# Tuning an antibody Fv against a bacterial acyltransferase

The starting design was an antibody Fv that sat across a patch made mostly of loops on a bacterial acyltransferase. Every structure and every effect on binding described here came from a computational prediction, not a measurement.

Target sequence: MAIYGIGAYYQTDVSQDFINNNLVGTGWSINDAPEIHAYIRTLKVGDIVYIKSYSPSSPDIIVKGIGIIRDHIIISNSYVTCGRNVIWKNTEEIRVQKPSEKNNVRANTLYEEFHPDVQKFILNNI

Starting design: VH: QVQLVQSGAEVKKPGASVKVSCKAFGYTFTLYLIHWVRQAPGQGLEWVGWINSKNGETRYAQKFQGRVTMTRDTSISTAYMELSRLRSDDTAVYYCARTHIYSPVGMDSWGQGTMVTVSS VL: DIQMTQSPSSVSASVGDRVTIACQASQYDEGYFNWYQQRPGKAPQLLIYKASSLHSGVPSRFSGSGSGTDFTLTINSLQPEDFATYYCQQSGRDSYTFGGGTKLEIK

The predicted pose of the binder on its target:
């Protein structure tokens, strides 16, 4: 079991669409974002995913949802070209202070969460 | 065939308002943002703002905050931009353009433009 | 606020030439970087999105490159229909900023 952060803010915040449709994923084509497609396909059932967001007025990571990967099915629909079904466990917007050594939250669409403070926060709020 | 069709040219006096329409054809309107971009004669492109066709959220360039209002009517797949308290330097061609909310590949379709002339 | 510095403001070139247009963002904002072509009297058209991806139907003589704050558009083997003004654009979280444009004229 691993914990992943996924972005849902491109030109606008689509996190509510992910929550309402019980999914996470990317809207980019495989040609435009092959690494993200590969990453999504490798997520395992029971892995934890959290929706991360940027806050320009705060050094915090904004968490918009915490859920688990429901099944092995790869979905493609009007919201995502490649996505996974999610069981949402906490959809309250909550904040965790971004650790000083973690600089990639804004830049990355999908990453495995290795920072122990963020992992503990996510696990305490699922 | 994706198409954005805008309302016709407008001539206005300073202090008036103008409302330009942009009707969408050939795609699912609620999957896109509609942007408004203007171009004064002989000048470059200037972003005015966008409206989210699905939920009605708007974002305006700071220069236009307080003077612009963007709306849409999903039943007729139409976006609107209203600019108030017009002045001569608002004279421009106003374009609408779309970006996909979930796959933002840039402004991939543009309206034909609407000339707005503000003269005393 | 992000400013886009586009250079040159105009360029004269002959059919068959290679033309390079540069654009620099005042800061990196993790947004997307696009190029547009505008022929005289027409609406702009998307050429390149995400710095280097060609939009559907765009000839392969167009290419984009760059990352961070520095981006280029290259036209290999210039054709008569490439006479136009070219705009770079950064689509950030809170702003959509166009460069000042580069007018490409026949020599």
């Amino acid at each position: 079991m691993a914990i992943y952060g996924i972005g849902a803010y491109y030109q606008t915040d689509v996190s509510q669409d992910f929550i309402n449709n019980n999914l996470v994923g990317t809207g980019w084509s495989i040609n435009d974002a092959p690494e993200i497609h590969a990453y999504i396909r490798t997520l395992k059932v029971g892995d934890i995913v959290y929706i991360k967001s940027y806050s320009p007025s705060s050094p915090d990571i904004i968490v918009k949802g915490i859920g688990i990967i429901r099944d092995h099915i790869i979905i493609s629909n009007s919201y995502v070209t490649c996505g996974r079904n999610v069981i949402w466990k906490n959809t309250e917007e909550i904040r965790v202070q971004k650790p000083s050594e973690k600089n990639n939250v804004r830049a990355n669409t999908l990453y495995e969460e290795f920072h122990p403070d963020v992992q503990k926060f996510i696990l305490n709020n699922i | 065939q994706v198409q954005l069709v805008q309302s016709g040219a407008e001539v206005k006096k300073p202090g008036a308002s103008v409302k330009v329409s942009c009707k969408a054809f050939g795609y699912t309107f609620t999957l896109y943002l509609i942007h408004w971009v203007r171009q004064a004669p002989g000048q470059g492109l200037e972003w005015v703002g966008w409206i989210n066709s699905k939920n009605g959220e708007t974002r305006y360039a700071q220069k236009f905050q307080g003077r612009v209002t963007m709306t849409r009517d999903t039943s007729i797949s139409t976006a609107y931009m209203e600019l108030s308290r017009l002045r001569s330097d608002d004279t421009a061609v106003y374009y609408c353009a779309r970006t996909h909310i979930y796959s933002p590949v840039g402004m991939d379709s543009w309206g034909q433009g609407t000339m707005v002339t503000v003269s005393s | 606020d992000i400013q886009m510095t586009q250079s040159p403001s105009s360029v004269s070139a002959s059919v068959g030439d290679r033309v390079t247009i540069a654009c620099q963002a005042s800061q990196y904002d993790e947004g997307y970087f696009n190029w547009y072509q505008q022929r005289p009297g027409k609406a702009p058209q998307l050429l390149i999105y995400k710095a280097s991806s060609l939009h559907s139907g765009v000839p392969s003589r167009f290419s984009g490159s760059g990352s961070g704050t520095d981006f280029t558009l290259t036209i290999n083997s210039l054709q008569p229909e490439d006479f136009a003004t070219y705009y770079c654009q950064q689509s950030g979280r809170d702003s959509y900023t166009f460069g000042g444009g580069t007018k490409l004229e026949i020599k």

Numbering runs sequentially along each chain. Binder residues carry a VH or VL label, and unlabelled residues belong to the target.

CDR-H3 lay in the middle of the interface. VH Y102 rested against target V14, D17 and Y79, while VH P104 nestled among Y10, Q11 and W28. VL Y32, VL Y49 and VL K50 also gathered around W28. Salt bridges joined VH K54 to D17 and VL E30 to R106.

## Candidate 1: VL Y32F

The predicted effect of VL Y32F was neutral. Without its hydroxyl, this CDR-L1 ring still lay against target W28 but no longer against Y10. New hydrogen bonds from VH K54 to Y79 and from the VL D29 backbone to R106 may have compensated. The starting design remained the current lead.

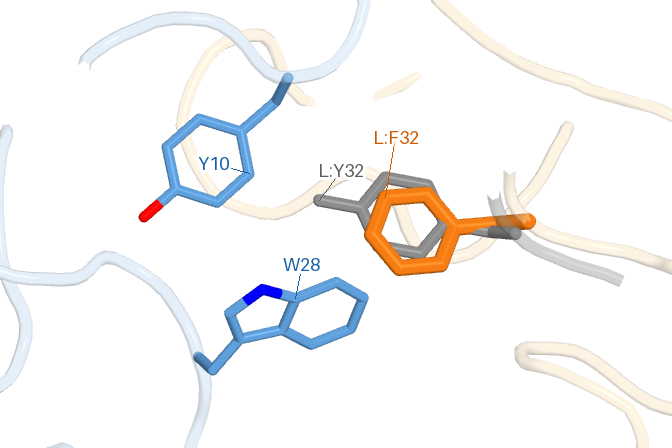
VL Y32F near Y10 and W28, with the old side chain in gray, the new one in orange and target residues in blue. In every panel, a dashed line is a polar contact in that particular model; the text goes by what most predictions agree on, which may be fewer bonds.

## Candidate 2: VH R59I/P104T

VH R59I/P104T had a strongly negative predicted effect, and the Fv could not be placed reliably. VH R59 in CDR-H2 had made no lasting contact, whereas the CDR-H3 proline had met target Y10, Q11 and W28. Losing its rigid ring may have loosened the loop, though neither mutation was tested alone.

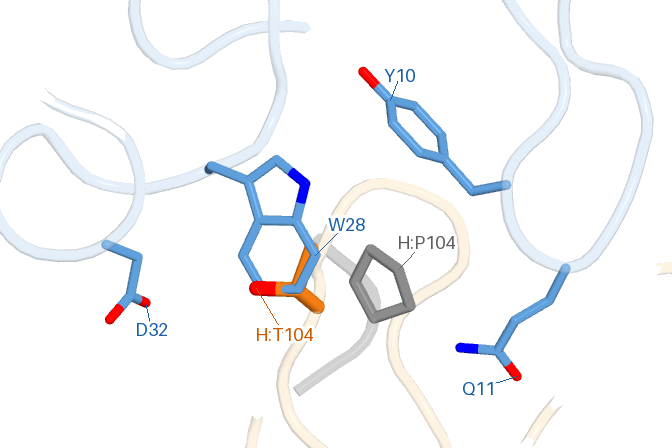
VH P104T laid onto the earlier design's pose, near target Y10, Q11, W28 and D32.

## Candidate 3: VH Y102R/V105W

For VH Y102R/V105W in CDR-H3, the prediction was strongly negative, with no trustworthy pose. Arginine replaced a ring that had covered target V14 and Y79 and hydrogen-bonded to D17. Bulky tryptophan replaced a valine that had only grazed W28 and D32. Lost aromatic packing or crowding could have been responsible.

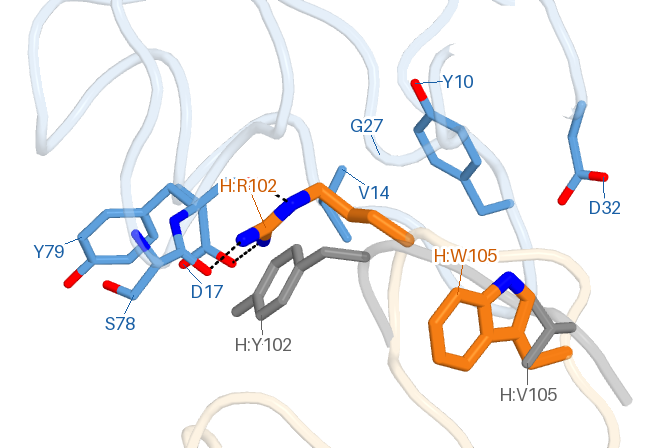
VH Y102R/V105W with target residues including V14, D17, D32 and Y79.

## Candidate 4: VH P104Y/VL Y96H

Pairing VH P104Y with VL Y96H gave a negative predicted effect. The new CDR-H3 tyrosine kept contact with target Y10 and W28 but not Q11, and the CDR-L3 histidine lost its predecessor's hydrogen bond to Q11. VH T99 also lost its bond to Q11, and VH K54 its salt bridge. A looser hold on Q11 plausibly contributed.

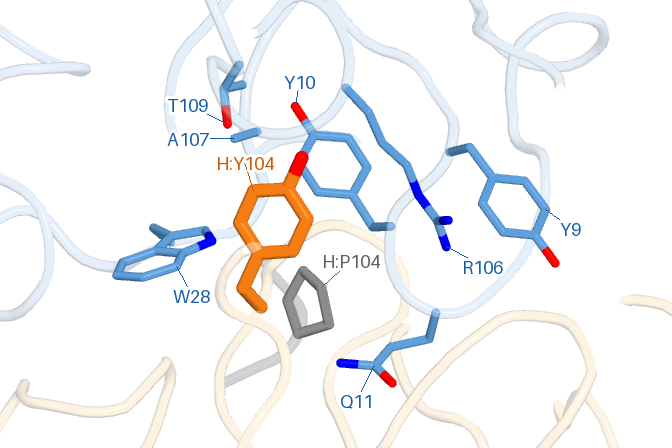
VH P104Y, with the old binder laid onto the new pose, near target residues including Y10, Q11 and W28.

## Candidate 5: VH H100N/VL G31F

The predicted effect of VH H100N/VL G31F was positive, making this the current lead. The contacts did not explain why. The CDR-H3 asparagine only brushed target Q11, much as histidine had, and VL position 31 in CDR-L1 made no persistent contact before or after. Hydrogen bonds from VH T99 to Q11 and VH S103 to the G27 backbone even disappeared.

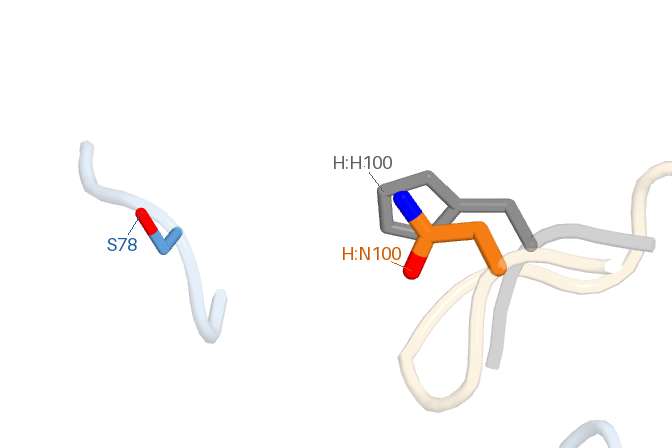
VH H100N beside target S78.

## Candidate 6: VH I101Q/P104M/V105Y/VL Y32F

VH I101Q/P104M/V105Y together with VL Y32F had a positive predicted effect, and all four mutations were carried forward. Where isoleucine had only skimmed the surface, VH Q101 formed a backbone-to-backbone hydrogen bond with target Q11 and also bonded to T12. VH Y105 kept valine's backbone bond to Q11, lay against W28 and D32, and hydrogen-bonded to S29 and D32. Tyrosine seemed well suited to a spot where an aromatic ring adjoined polar groups.

VH M104 touched Q11 as well as Y10 and W28, while VL F32 retained only its contact with W28. The new polar contacts offered a likely explanation, but no single mutation could be credited.

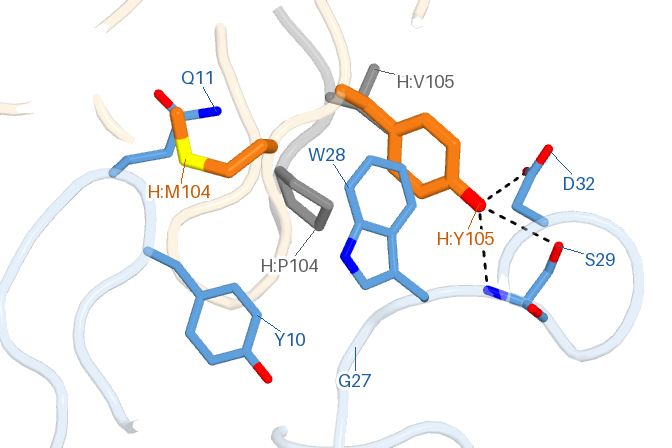
VH V105Y/P104M among target Y10, Q11, G27, W28, S29 and D32.

## Candidate 7: VH Y102Q/S103V/M104V/VL Y49W

Combining VH Y102Q/S103V/M104V with VL Y49W produced a strongly negative predicted effect and left the pose uncertain. The mutations removed the ring facing target V14 and Y79, put branched valines into CDR-H3 beside W28, and replaced a framework tyrosine that had hydrogen-bonded to D32. Any of these could have mattered.

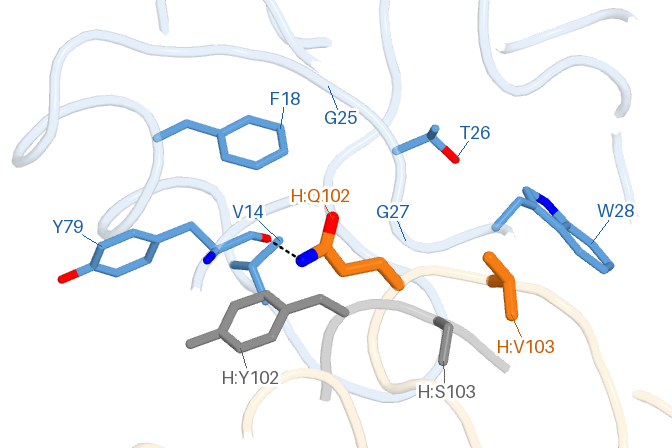
VH Y102Q/S103V with target residues including V14, G27, W28 and Y79.

## Candidate 8: VH L33I/S103Y/M104P/VL R93Y

The prediction for VH L33I/S103Y/M104P plus VL R93Y was strongly negative, and no dependable pose emerged. In the current lead, VH L33 in CDR-H1 had touched target Q11 and T12, and VL R93 in CDR-L3 had leaned on Y9. Small VH S103 had fitted against G27 and W28, where tyrosine may have lacked room, but the cause was not isolated.

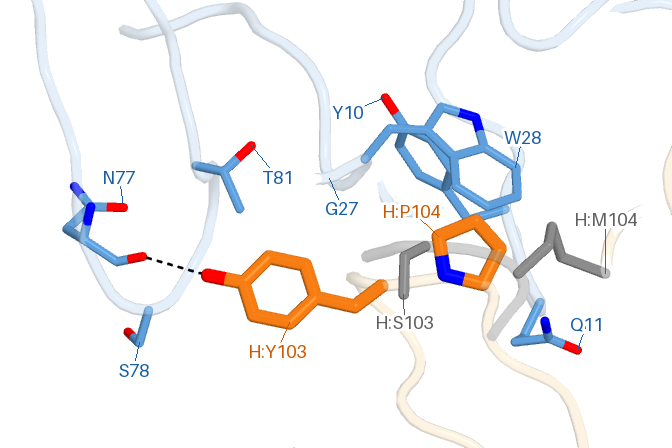
VH S103Y/M104P with target residues including Y10, Q11, G27 and W28.

## Candidate 9: VH Y102I/S103E

VH Y102I/S103E was strongly negative in its predicted effect, with the Fv's placement unresolved. Isoleucine could supply neither tyrosine's flat ring nor a side-chain hydrogen bond to target D17. Glutamate brought length and charge to the serine's place beside G27 and W28. Either might have disrupted the fit of CDR-H3.

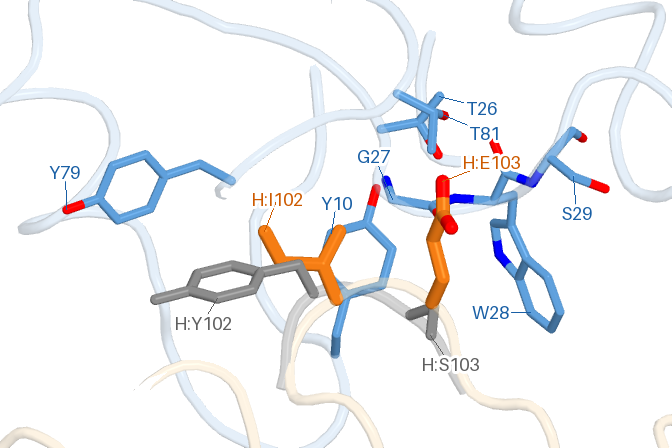
VH Y102I/S103E laid onto the earlier design's pose, near target residues including G27, W28 and Y79.

## Candidate 10: VH L33V/M104P

With VH L33V/M104P, the predicted effect was negative. The shorter valine scarcely reached target Q11 and T12, and proline kept Y10 and W28 but gave up Q11. Neighbouring CDR-H3 residues also lost contacts with G27, W28 and D32. This candidate alone could not separate the two mutations.

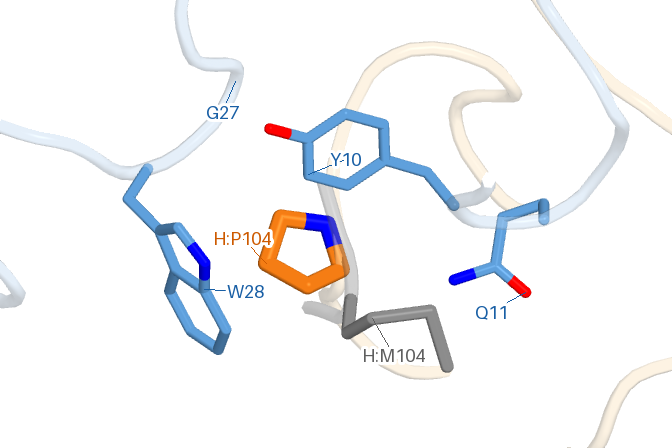
VH M104P beside target Y10, Q11, G27 and W28.

## Candidate 11: VH Y105K

The single mutation VH Y105K had a strongly negative predicted effect. Lysine still touched target W28 and formed a salt bridge with D32, but the hydrogen bonds to S29 vanished, as did the bond from VL Y49 to D32. A complementary charge was apparently a poor substitute for tyrosine's ring and hydroxyl.

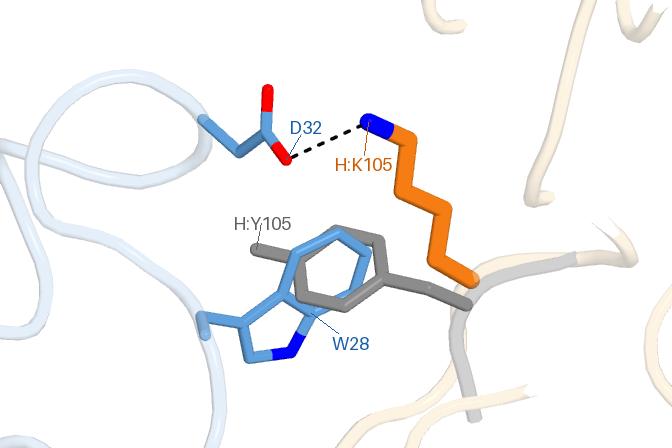
VH Y105K near target W28 and D32, with the old binder laid onto the new pose.

## Candidate 12: VH M104P

On its own, VH M104P gave a positive predicted effect and joined the current lead. The restored proline rested on target Y10 and W28 without methionine's contact to Q11. VH S103 regained its hydrogen bond to the G27 backbone, although other contacts were lost. Proline's constraint on the loop may have mattered more than methionine's reach.

Candidate 10 differed from this design only by VH L33V, which pointed to the shortened side chain as its liability.

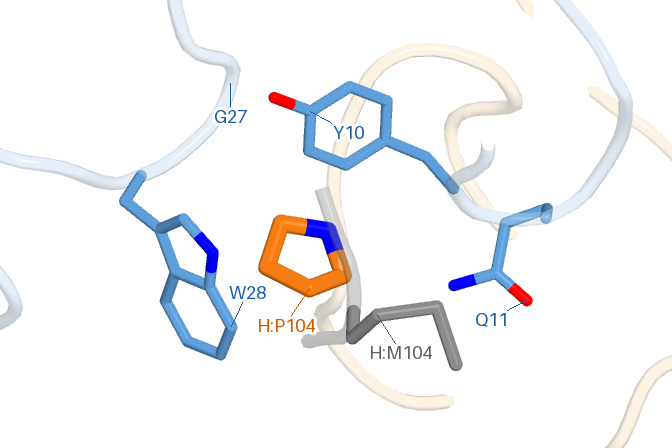
VH M104P with target Y10, Q11, G27 and W28.

## Candidate 13: VL E30S

VL E30S left predicted binding essentially unchanged and was not kept. The CDR-L1 glutamate had lain against target R106 in a salt bridge, whereas serine hardly reached it. That charge pair appeared dispensable, perhaps because such pairs often gain little in competition with water.

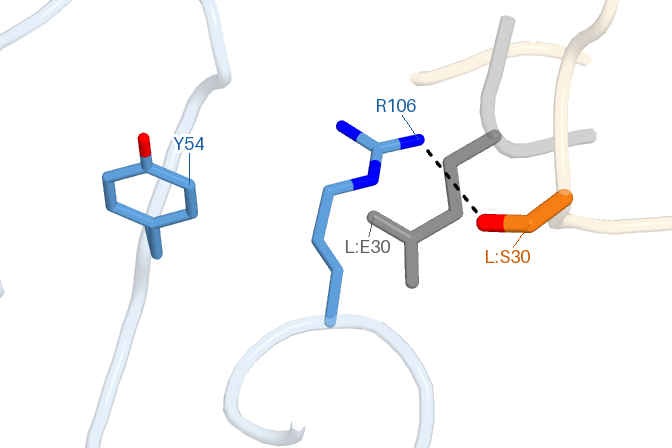
VL E30S near target Y54 and R106.

## Candidate 14: VH Q101H

The predicted effect of VH Q101H was strongly negative. Yet histidine preserved both the backbone bond with target Q11 and the hydrogen bond to T12, and VH P104 gained contact with G27. The contacts did not account for the drop.

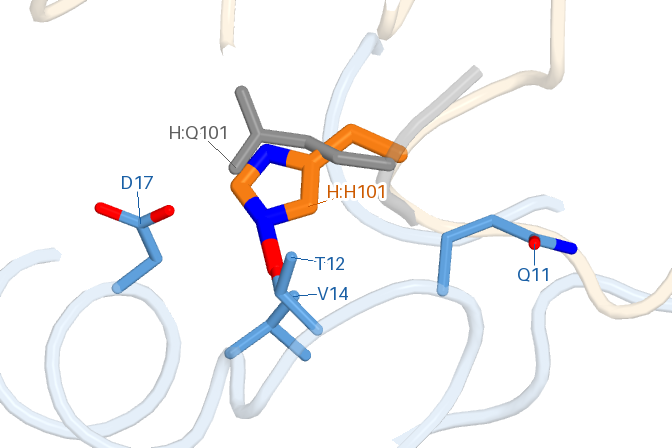
VH Q101H among target Q11, T12, V14 and D17.

## The final design and what the target wants

Candidate 12 was the best overall, with a confidently modelled interface and far better predicted binding than the start. It carried VH H100N/I101Q/V105Y and VL G31F/Y32F.

Final design: VH: QVQLVQSGAEVKKPGASVKVSCKAFGYTFTLYLIHWVRQAPGQGLEWVGWINSKNGETRYAQKFQGRVTMTRDTSISTAYMELSRLRSDDTAVYYCARTNQYSPYGMDSWGQGTMVTVSS VL: DIQMTQSPSSVSASVGDRVTIACQASQYDEFFFNWYQQRPGKAPQLLIYKASSLHSGVPSRFSGSGSGTDFTLTINSLQPEDFATYYCQQSGRDSYTFGGGTKLEIK

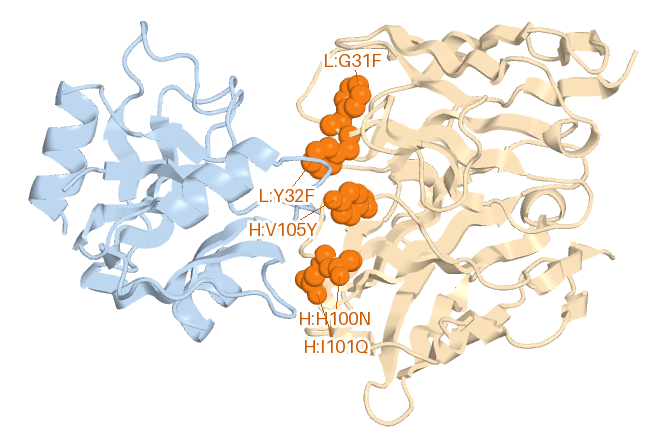
The final complex, with the target in pale blue, the binder in pale orange and side chains that differ from the start as orange spheres.

The predictions favored an interface carried by CDR-H3, with backbone hydrogen bonds to target Q11 and rings around W28. The clearest preferences were glutamine over histidine at VH 101 beside T12, proline over methionine at VH 104 against Y10 and W28, and tyrosine over lysine at VH 105, spanning W28, S29 and D32. At VH 33, they preferred leucine, long enough to reach Q11 and T12, over valine.

Less directly, they favored keeping aromatic VH Y102 against V14, D17 and Y79, small VH S103 beside G27, and the hydrogen-bonding VL Y49 and VL Y96, although these were only ever changed alongside other mutations. The hydroxyl at VL 32 and the charge at VL 30 looked optional. The predictions argued against putting bulk or charge at VH 103, and against trading the CDR-H3 tyrosines for non-aromatic residues, even where a salt bridge was on offer.